Mutations in a minibinder against a Pseudoalteromonas DUF3019 protein

A tyrosine, set between a hydrophobic stretch and a run of lysines and arginines, is the most distinctive residue of the site studied here on the DUF3019 domain-containing protein from Pseudoalteromonas. All structures are computed, so every effect on binding should be read as a prediction and not a measurement.

The target sequence is: MNKYLFGFLLAPTLTFAASNNPNFIVKPQQCVALEQGQECFIDVSVNWQVSDEGNFCLFANETRLHCWQRNNRGQWKSELVMTDDVVMSLKNSSDKVIFSDKVKYAWIYKKRKSKAVRWRMF

The starting binder is a helical protein of 66 residues: GMSREEFEELIEYLREEFREYGYNYESPEEILEALEYDYDYLRERGRYRQAQRYAEVIYEIAEFLQ

The predicted pose of the binder on its target:
């Protein structure tokens, strides 16, 4: 009964370095599913900033997630469920895209075989 | 991905971890299957954050074996 933290084994990749734009940081940059088409769950974090105050809304693809009024920075966190790539974008009041970044959907197998054994570590 | 040295270190680490729970897996393919079962177990119980970490390790191993 010592430590075990499979957490060591499952240490996250260096996701911070994946940001393309320091003014629009979307983490993580990828969600991995075992099989193509399987729902992939992540806790997404978005931080944004601009020089001048304005009205801005954050979108996941075409879905509006949150809006800020008279602000020049914001933070948003939520669970995201993906079966394909998701484009995160910040738009201003004129519907202009100020920032955009993609959370990639990755899959390991196109089709999986059934597994018969259920007594491994769990 | 991983170098061969990193892969072998990861597999030996996983082999030892499974051994501590009473499982004697030798080949990377056996270990990969064991991880996939743990992944499915976690997802079945709604532990999606932990399952995601398993998926990331499975991805690296599967990619190396391809």
């Amino acid at each position: 009964m010592n430590k075990y933290l499979f957490g060591f084994l499952l240490a996250p990749t260096l996701t911070f370095a994946a940001s393309n734009n320091p003014n629009f940081i979307v983490k993580p940059q990828q969600c991995v599913a075992l099989e193509q088409g399987q729902e992939c769950f992540i806790d997404v974090s978005v931080n944004w900033q601009v020089s001048d105050e304005g009205n801005f809304c954050l979108f996941a693809n075409e879905t509006r997630l949150h809006c800020w009024q008279r602000n020049n920075r914001g933070q948003w966190k939520s669970e995201l469920v993906m079966t394909d790539d998701v484009v995160m974008s910040l738009k201003n009041s004129s519907d202009k895209v100020i920032f955009s970044d993609k959370v990639k959907y990755a899959w390991i197998y196109k089709k999986r075989k059934s597994k018969a054994v259920r007594w491994r570590m769990f | 991905g991983m170098s061969r040295e990193e892969f072998e270190e990861l597999i030996e680490y996983l082999r030892e971890e499974f051994r501590e729970y009473g499982y004697n897996y030798e080949s990377p393919e056996e270990i990969l299957e064991a991880l996939e079962y743990d992944y499915d177990y976690l997802r079945e119980r709604g532990r999606y954050r932990q399952a995601q970490r398993y998926a990331e390790v499975i991805y690296e191993i599967a990619e190396f074996l391809q």

The tyrosine, target Y109, meets the binder's second helix, which also reaches target L34, Q38 and R112. The third helix lies across target V32, F41, I42 and I108, while the first touches the target's N-terminal segment. Each mutant is made from, and compared with, the best design so far, called the template.

1. R49K and R53F, both in helix 3, leave predicted affinity essentially unchanged. Lysine keeps the salt bridge that arginine makes with target D43, suggesting that either positive side chain can serve. Phenylalanine at 53 gives up a contact with target L10. Neither mutation is kept.

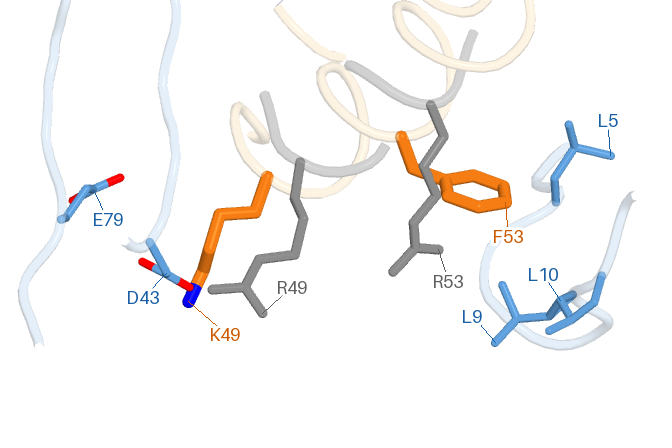
R49K and R53F near target L9, L10 and D43, with old side chains in gray, new ones in orange and target residues in blue. Only one of the repeated predictions is pictured each time, with dashes for its possible hydrogen bonds; the description keeps to bonds found in a majority of the models.

2. With L14Y in helix 1, the design is predicted to bind worse. Leucine rests against target L9, whereas the larger, more polar tyrosine finds no lasting partner. The binder shifts, making some new contacts but losing packing against target Y109, V32 and I108, which may account for the cost.

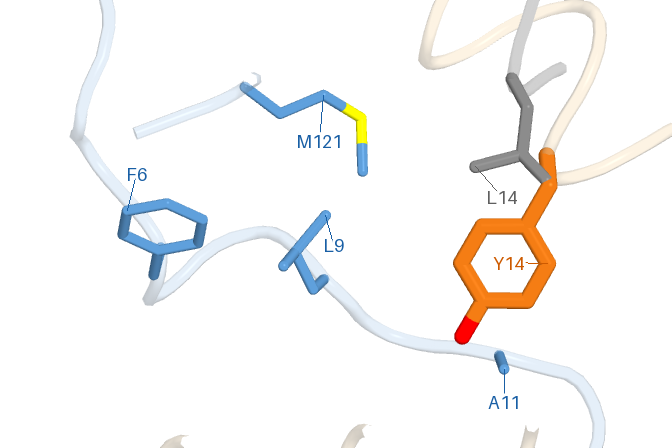
L14Y with target F6, L9, A11 and M121.

3. The predicted effect of E36G, in helix 2, is negative. Glutamate lies against target L34 and Y109 and hydrogen-bonds to the tyrosine; with glycine, the binder cannot be placed reliably. Glycine removes the side chain and tends to loosen helices, and either change could contribute.

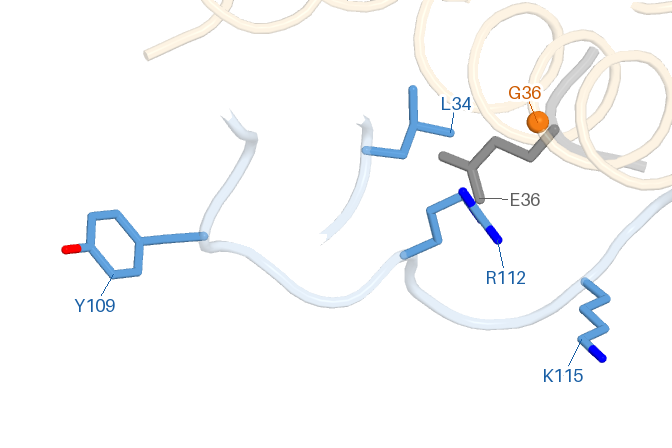
E36G with target L34, Y109, R112 and K115.

4. Q52H, in helix 3, gives higher predicted affinity and becomes the template. Glutamine touches only target I42. Histidine retains that contact, adds target C31 and V32, and hydrogen-bonds to the V32 backbone. Its flat ring seems to suit this strand by offering a packing surface and a polar nitrogen together.

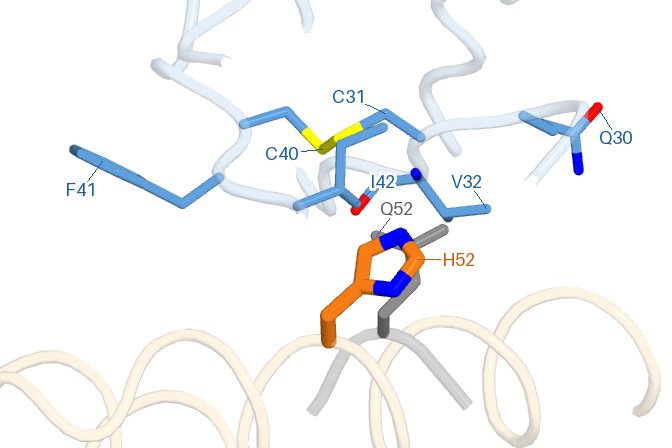
Q52H with target C31, V32 and I42.

5. The helix 3 mutant Q50E is predicted to bind far worse. Neither side chain has a stable target contact, so direct interactions do not explain the result. Elsewhere, binder E36 and Y39 lose packing against target L34 and Q38, and binder D40 loses its salt bridge to target R112. The added charge may disturb helix 2 indirectly.

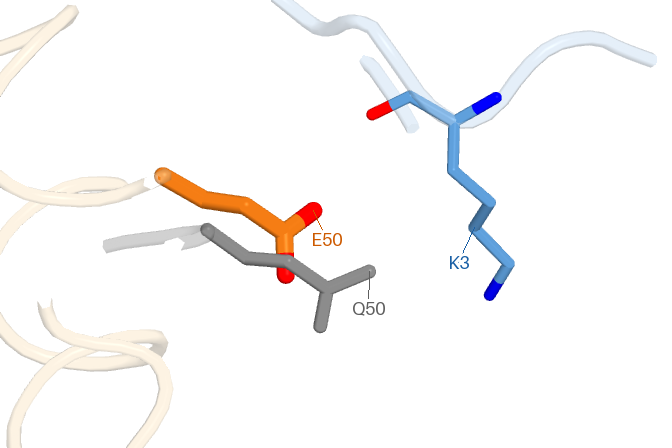
Q50E with target K3.

6. Y41H, in helix 2, has a strongly negative predicted effect. The template's tyrosine has no persistent target partner, while histidine meets target F41 and hydrogen-bonds to target E79. These contacts belong to a different binding arrangement, however, and apparently do not make up for leaving the old one.

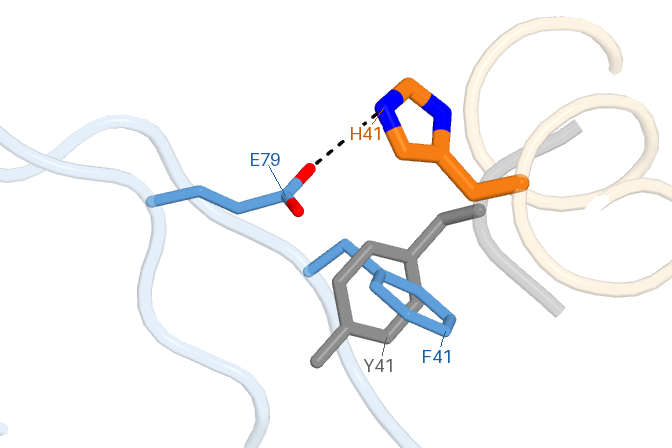
Y41H with target F41 and E79, the old binder superimposed on the new pose.

7. Predicted affinity is much lower when I58R and E60W are combined in helix 3. Binder I58 sits against target L34 and I108, E60 has no regular partner, and the mutant yields no dependable complex. Placing a charge against those hydrophobic residues is a plausible cause, although the tryptophan's share cannot be separated.

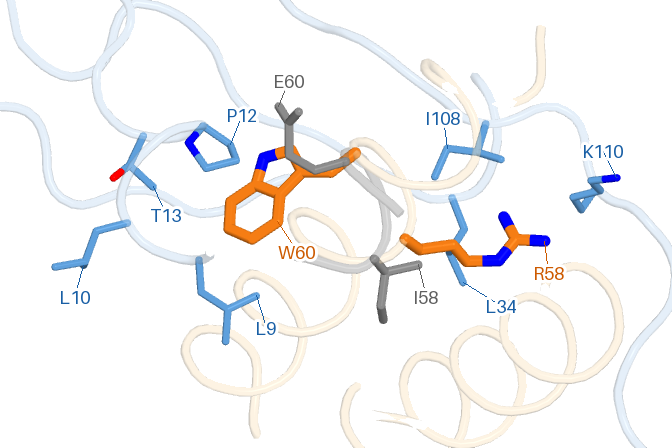
I58R and E60W with target L10, P12, L34 and I108.

8. D40E in helix 2 and Y54W in helix 3 are together predicted to bind far worse. Aspartate's salt bridge with target R112 gives way to a glutamate that touches target L34 and hydrogen-bonds to target Q38. Position 54 merely trades a glancing contact with target F6 for one with L9. The binder shifts, and the lost bridge may matter, but neither mutation is tested alone.

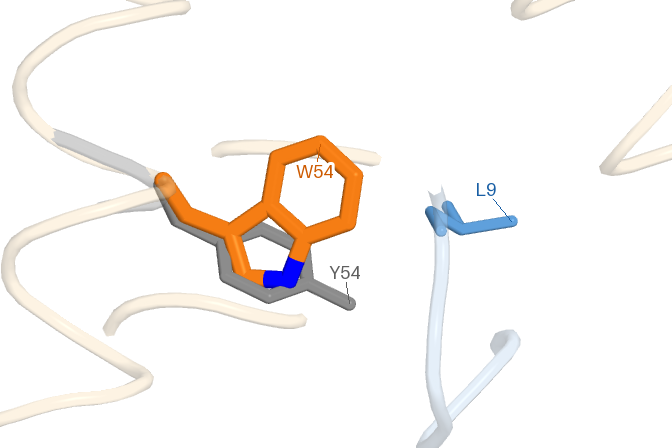
Y54W with target L9, the old binder superimposed on the new pose.

9. For H52I, the predicted effect is strongly negative. The histidine's contacts with target C31, V32 and I42 are replaced by an uncertain placement of the whole binder. Isoleucine is branched and its side chain cannot hydrogen-bond to the V32 backbone, so hydrophobicity alone appears insufficient here.

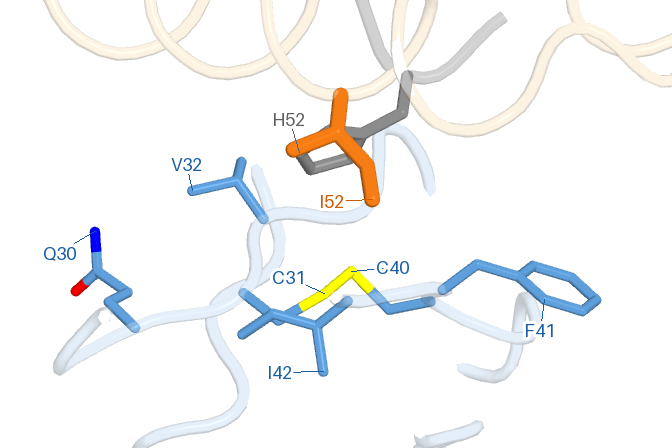
H52I with target C31, V32 and I42.

10. F18M in helix 1, paired with the reversion H52Q, makes predicted affinity much lower. Binder F18 has no firm target contact, H52 grips the strand at target V32, and the mutant has no trustworthy pose. Losing histidine probably hurts, but the starting design does dock with glutamine, so methionine may add to the damage.

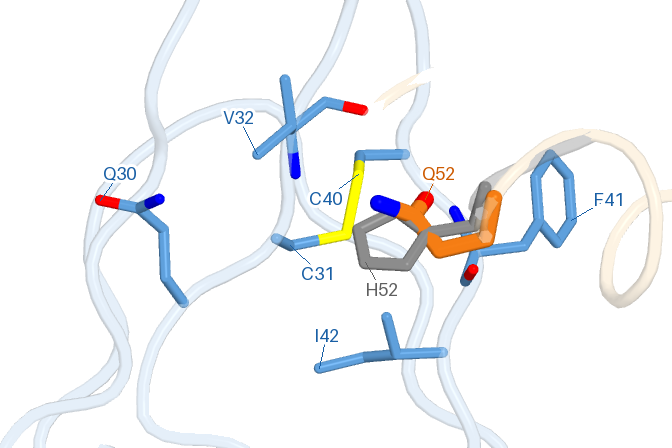
H52Q with target C31, V32 and I42, the mutant superimposed on the earlier design's pose.

11. A mutant carrying E9R and F18L in helix 1 is predicted to bind worse. Neither position holds the target before or after, although the binder moves. The contacts offer no explanation, and the template still carries only Q52H.

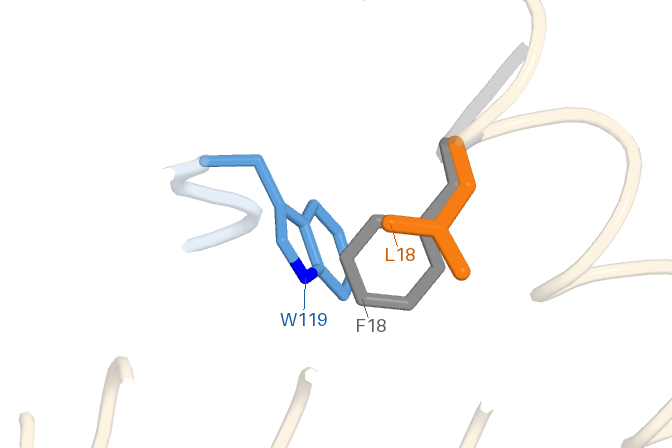
F18L with target W119, the old binder superimposed on the new pose.

12. Y48H and A62V, at opposite ends of helix 3, have a positive predicted effect, and both enter the template. Histidine preserves the tyrosine's contact with target F41. Alanine only grazes target I108 and Y109, whereas valine settles against I108. Fuller hydrophobic packing may outweigh the contacts that binder Y39 and R43 lose at target Q38 and E39, but the gain belongs to the pair.

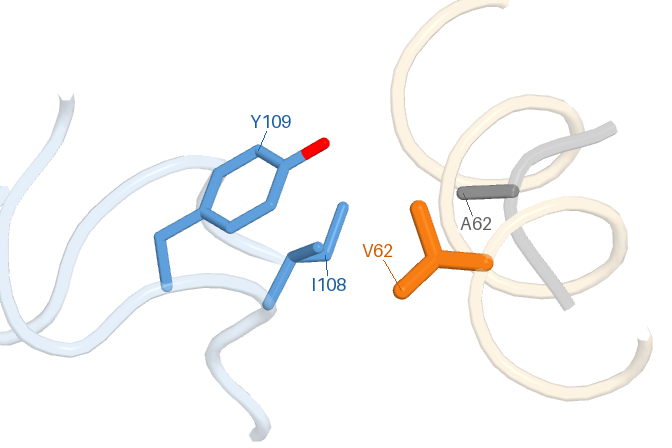
A62V with target I108 and Y109.

13. L14V is predicted to bind about as well as the template and is not retained. Leucine has no consistent target contact in this background, while valine reaches target F8. Other contacts appear too, including binder Y59 with target A106, so added contacts need not bring a predicted gain.

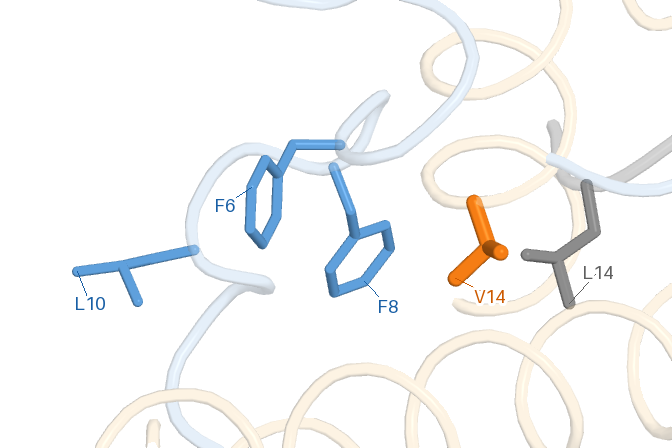
L14V with target F6, F8 and L10.

14. The predicted effect of E17V in helix 1 with R43N in helix 2 is neutral. Position 17 exchanges target F6 for L5, and the short asparagine only brushes target Q38, against which arginine rests. The changes may be individually small or may cancel; the template stands.

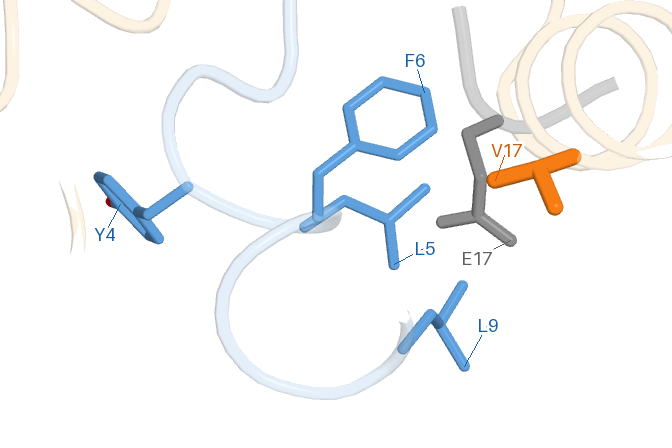
E17V with target L5 and F6.

15. L14F leaves predicted affinity much the same and is set aside. Neither leucine nor phenylalanine engages the target steadily. Together with valine, this suggests that position 14 now tolerates nonpolar side chains of different sizes.

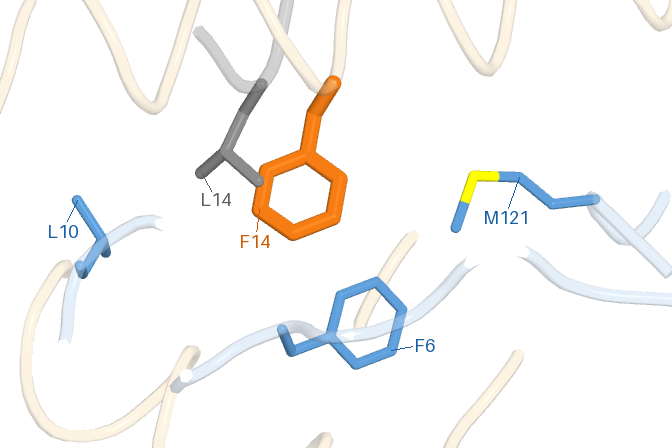
L14F with target F6, L10 and M121.

16. Combining D38Q in helix 2 with R53Y in helix 3 gives far lower predicted affinity. Glutamine firms up a marginal contact with target F6, and tyrosine lies against target A11 where arginine skims F8. These gains do not explain the decline. Removing two charges might affect the binder's own helices.

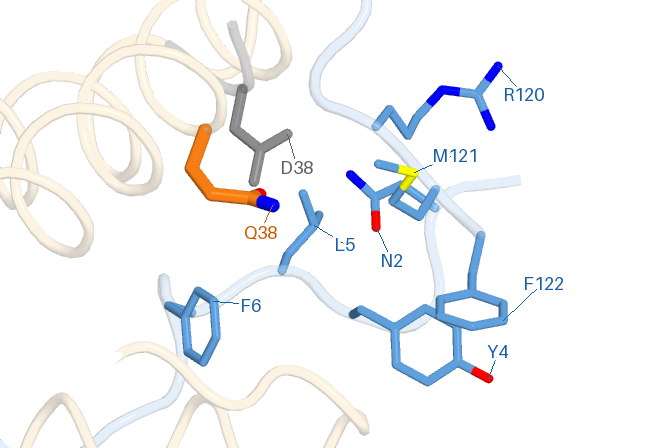
D38Q with target L5, F6, R120 and F122.

17. With F18Y in helix 1 and Y39H in helix 2, the design is predicted to bind better, and both are carried forward. Position 18 goes from packing against target F6 to a light touch on L9. Histidine at 39 keeps the contact with target L34 but drops the hydrogen bond to target Q38. The benefit may be indirect, since binder R43 regains its hydrogen bond to the target E39 backbone and binder Y54 meets target L9.

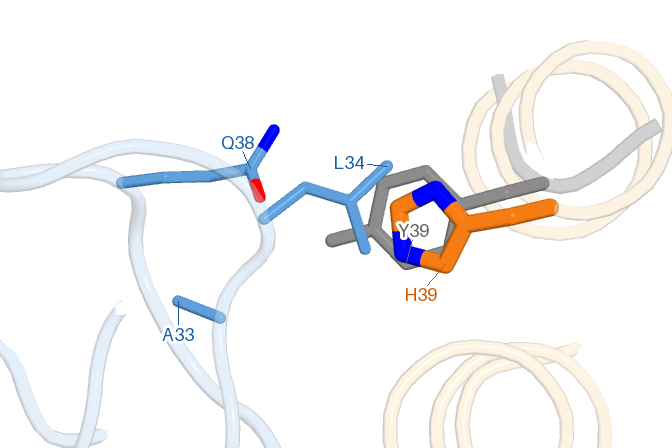
Y39H with target A33, L34 and Q38.

18. Predicted affinity is lower for R43E. Arginine lies along target Q38 and donates a hydrogen bond to the target E39 backbone; glutamate does neither and may be repelled by that acidic residue. New contacts with target R118, including a salt bridge from binder D38, evidently fail to compensate.

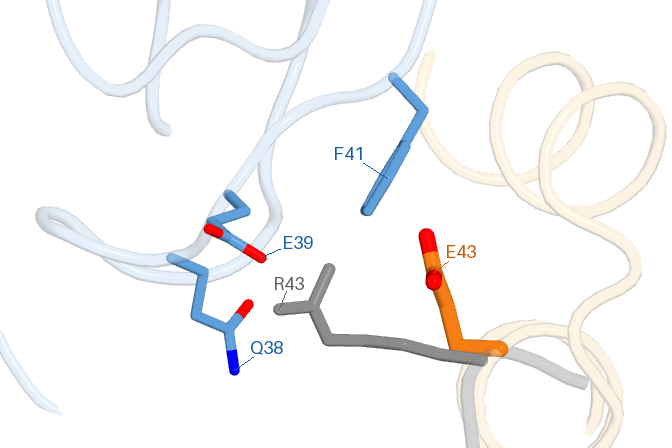
R43E with target Q38, E39 and F41.

19. E20N in helix 1 and Y59V in helix 3 have a negative predicted effect. Position 20 has no settled target contact in either form, and valine touches target V32 and I108 just as tyrosine does. The smaller side chain may cover them less fully, though an effect of asparagine on helix 1 cannot be excluded.

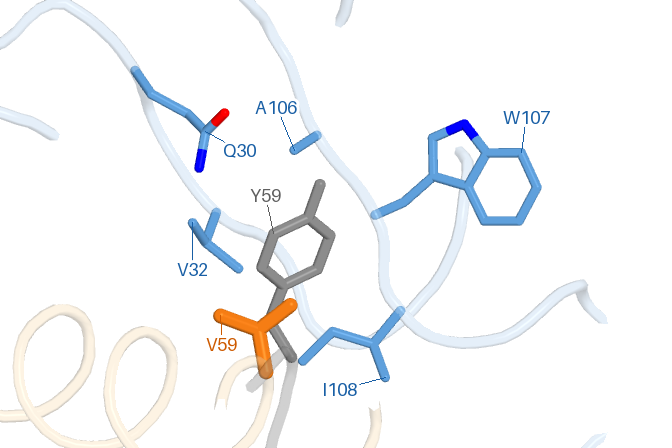
Y59V with target V32, A106 and I108.

The best design overall is mutant 17, which carries F18Y, Y39H, Y48H, Q52H and A62V. Its interface is modelled with confidence, and it is predicted to bind far better than the start.

Its sequence is: GMSREEFEELIEYLREEYREYGYNYESPEEILEALEYDHDYLRERGRHRQAHRYAEVIYEIVEFLQ

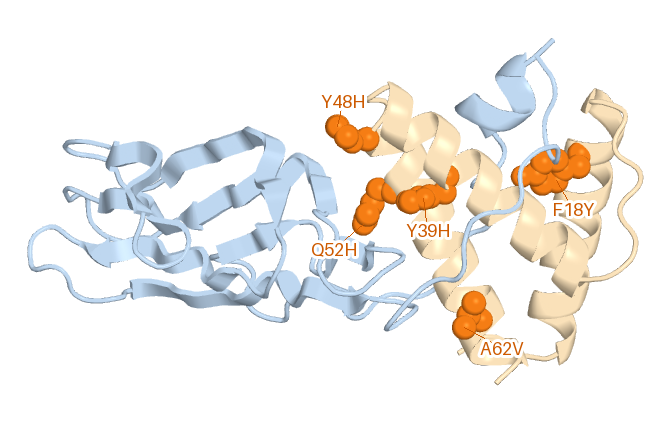
The whole final complex, with the target in pale blue, the binder in pale orange and side chains that differ from the start as orange spheres.

Against this target, the predictions most clearly favor histidine at binder position 52, where it packs against target C31, V32 and I42 and bonds to the V32 backbone. They also favor hydrophobic cover over target V32, L34 and I108, supplied by binder A55, I58, Y59 and V62. Rings at binder positions 39 and 48 meet target L34 and F41, although the support for histidine at each, like that for V62, comes only from paired mutations.

Around this core, the favored designs retain polar partners: binder E36 for target Y109, binder D40 for target R112 and K115, binder R43 for the target E39 backbone, and a positive residue at 49 for target D43. Contacts with the target's N-terminal segment vary between models and are a poor guide. In the binder, the predictions argue against glycine at 36, isoleucine at 52, glutamate at 43 or 50, tyrosine at 14, histidine at 41 and, less certainly, a charge at 58.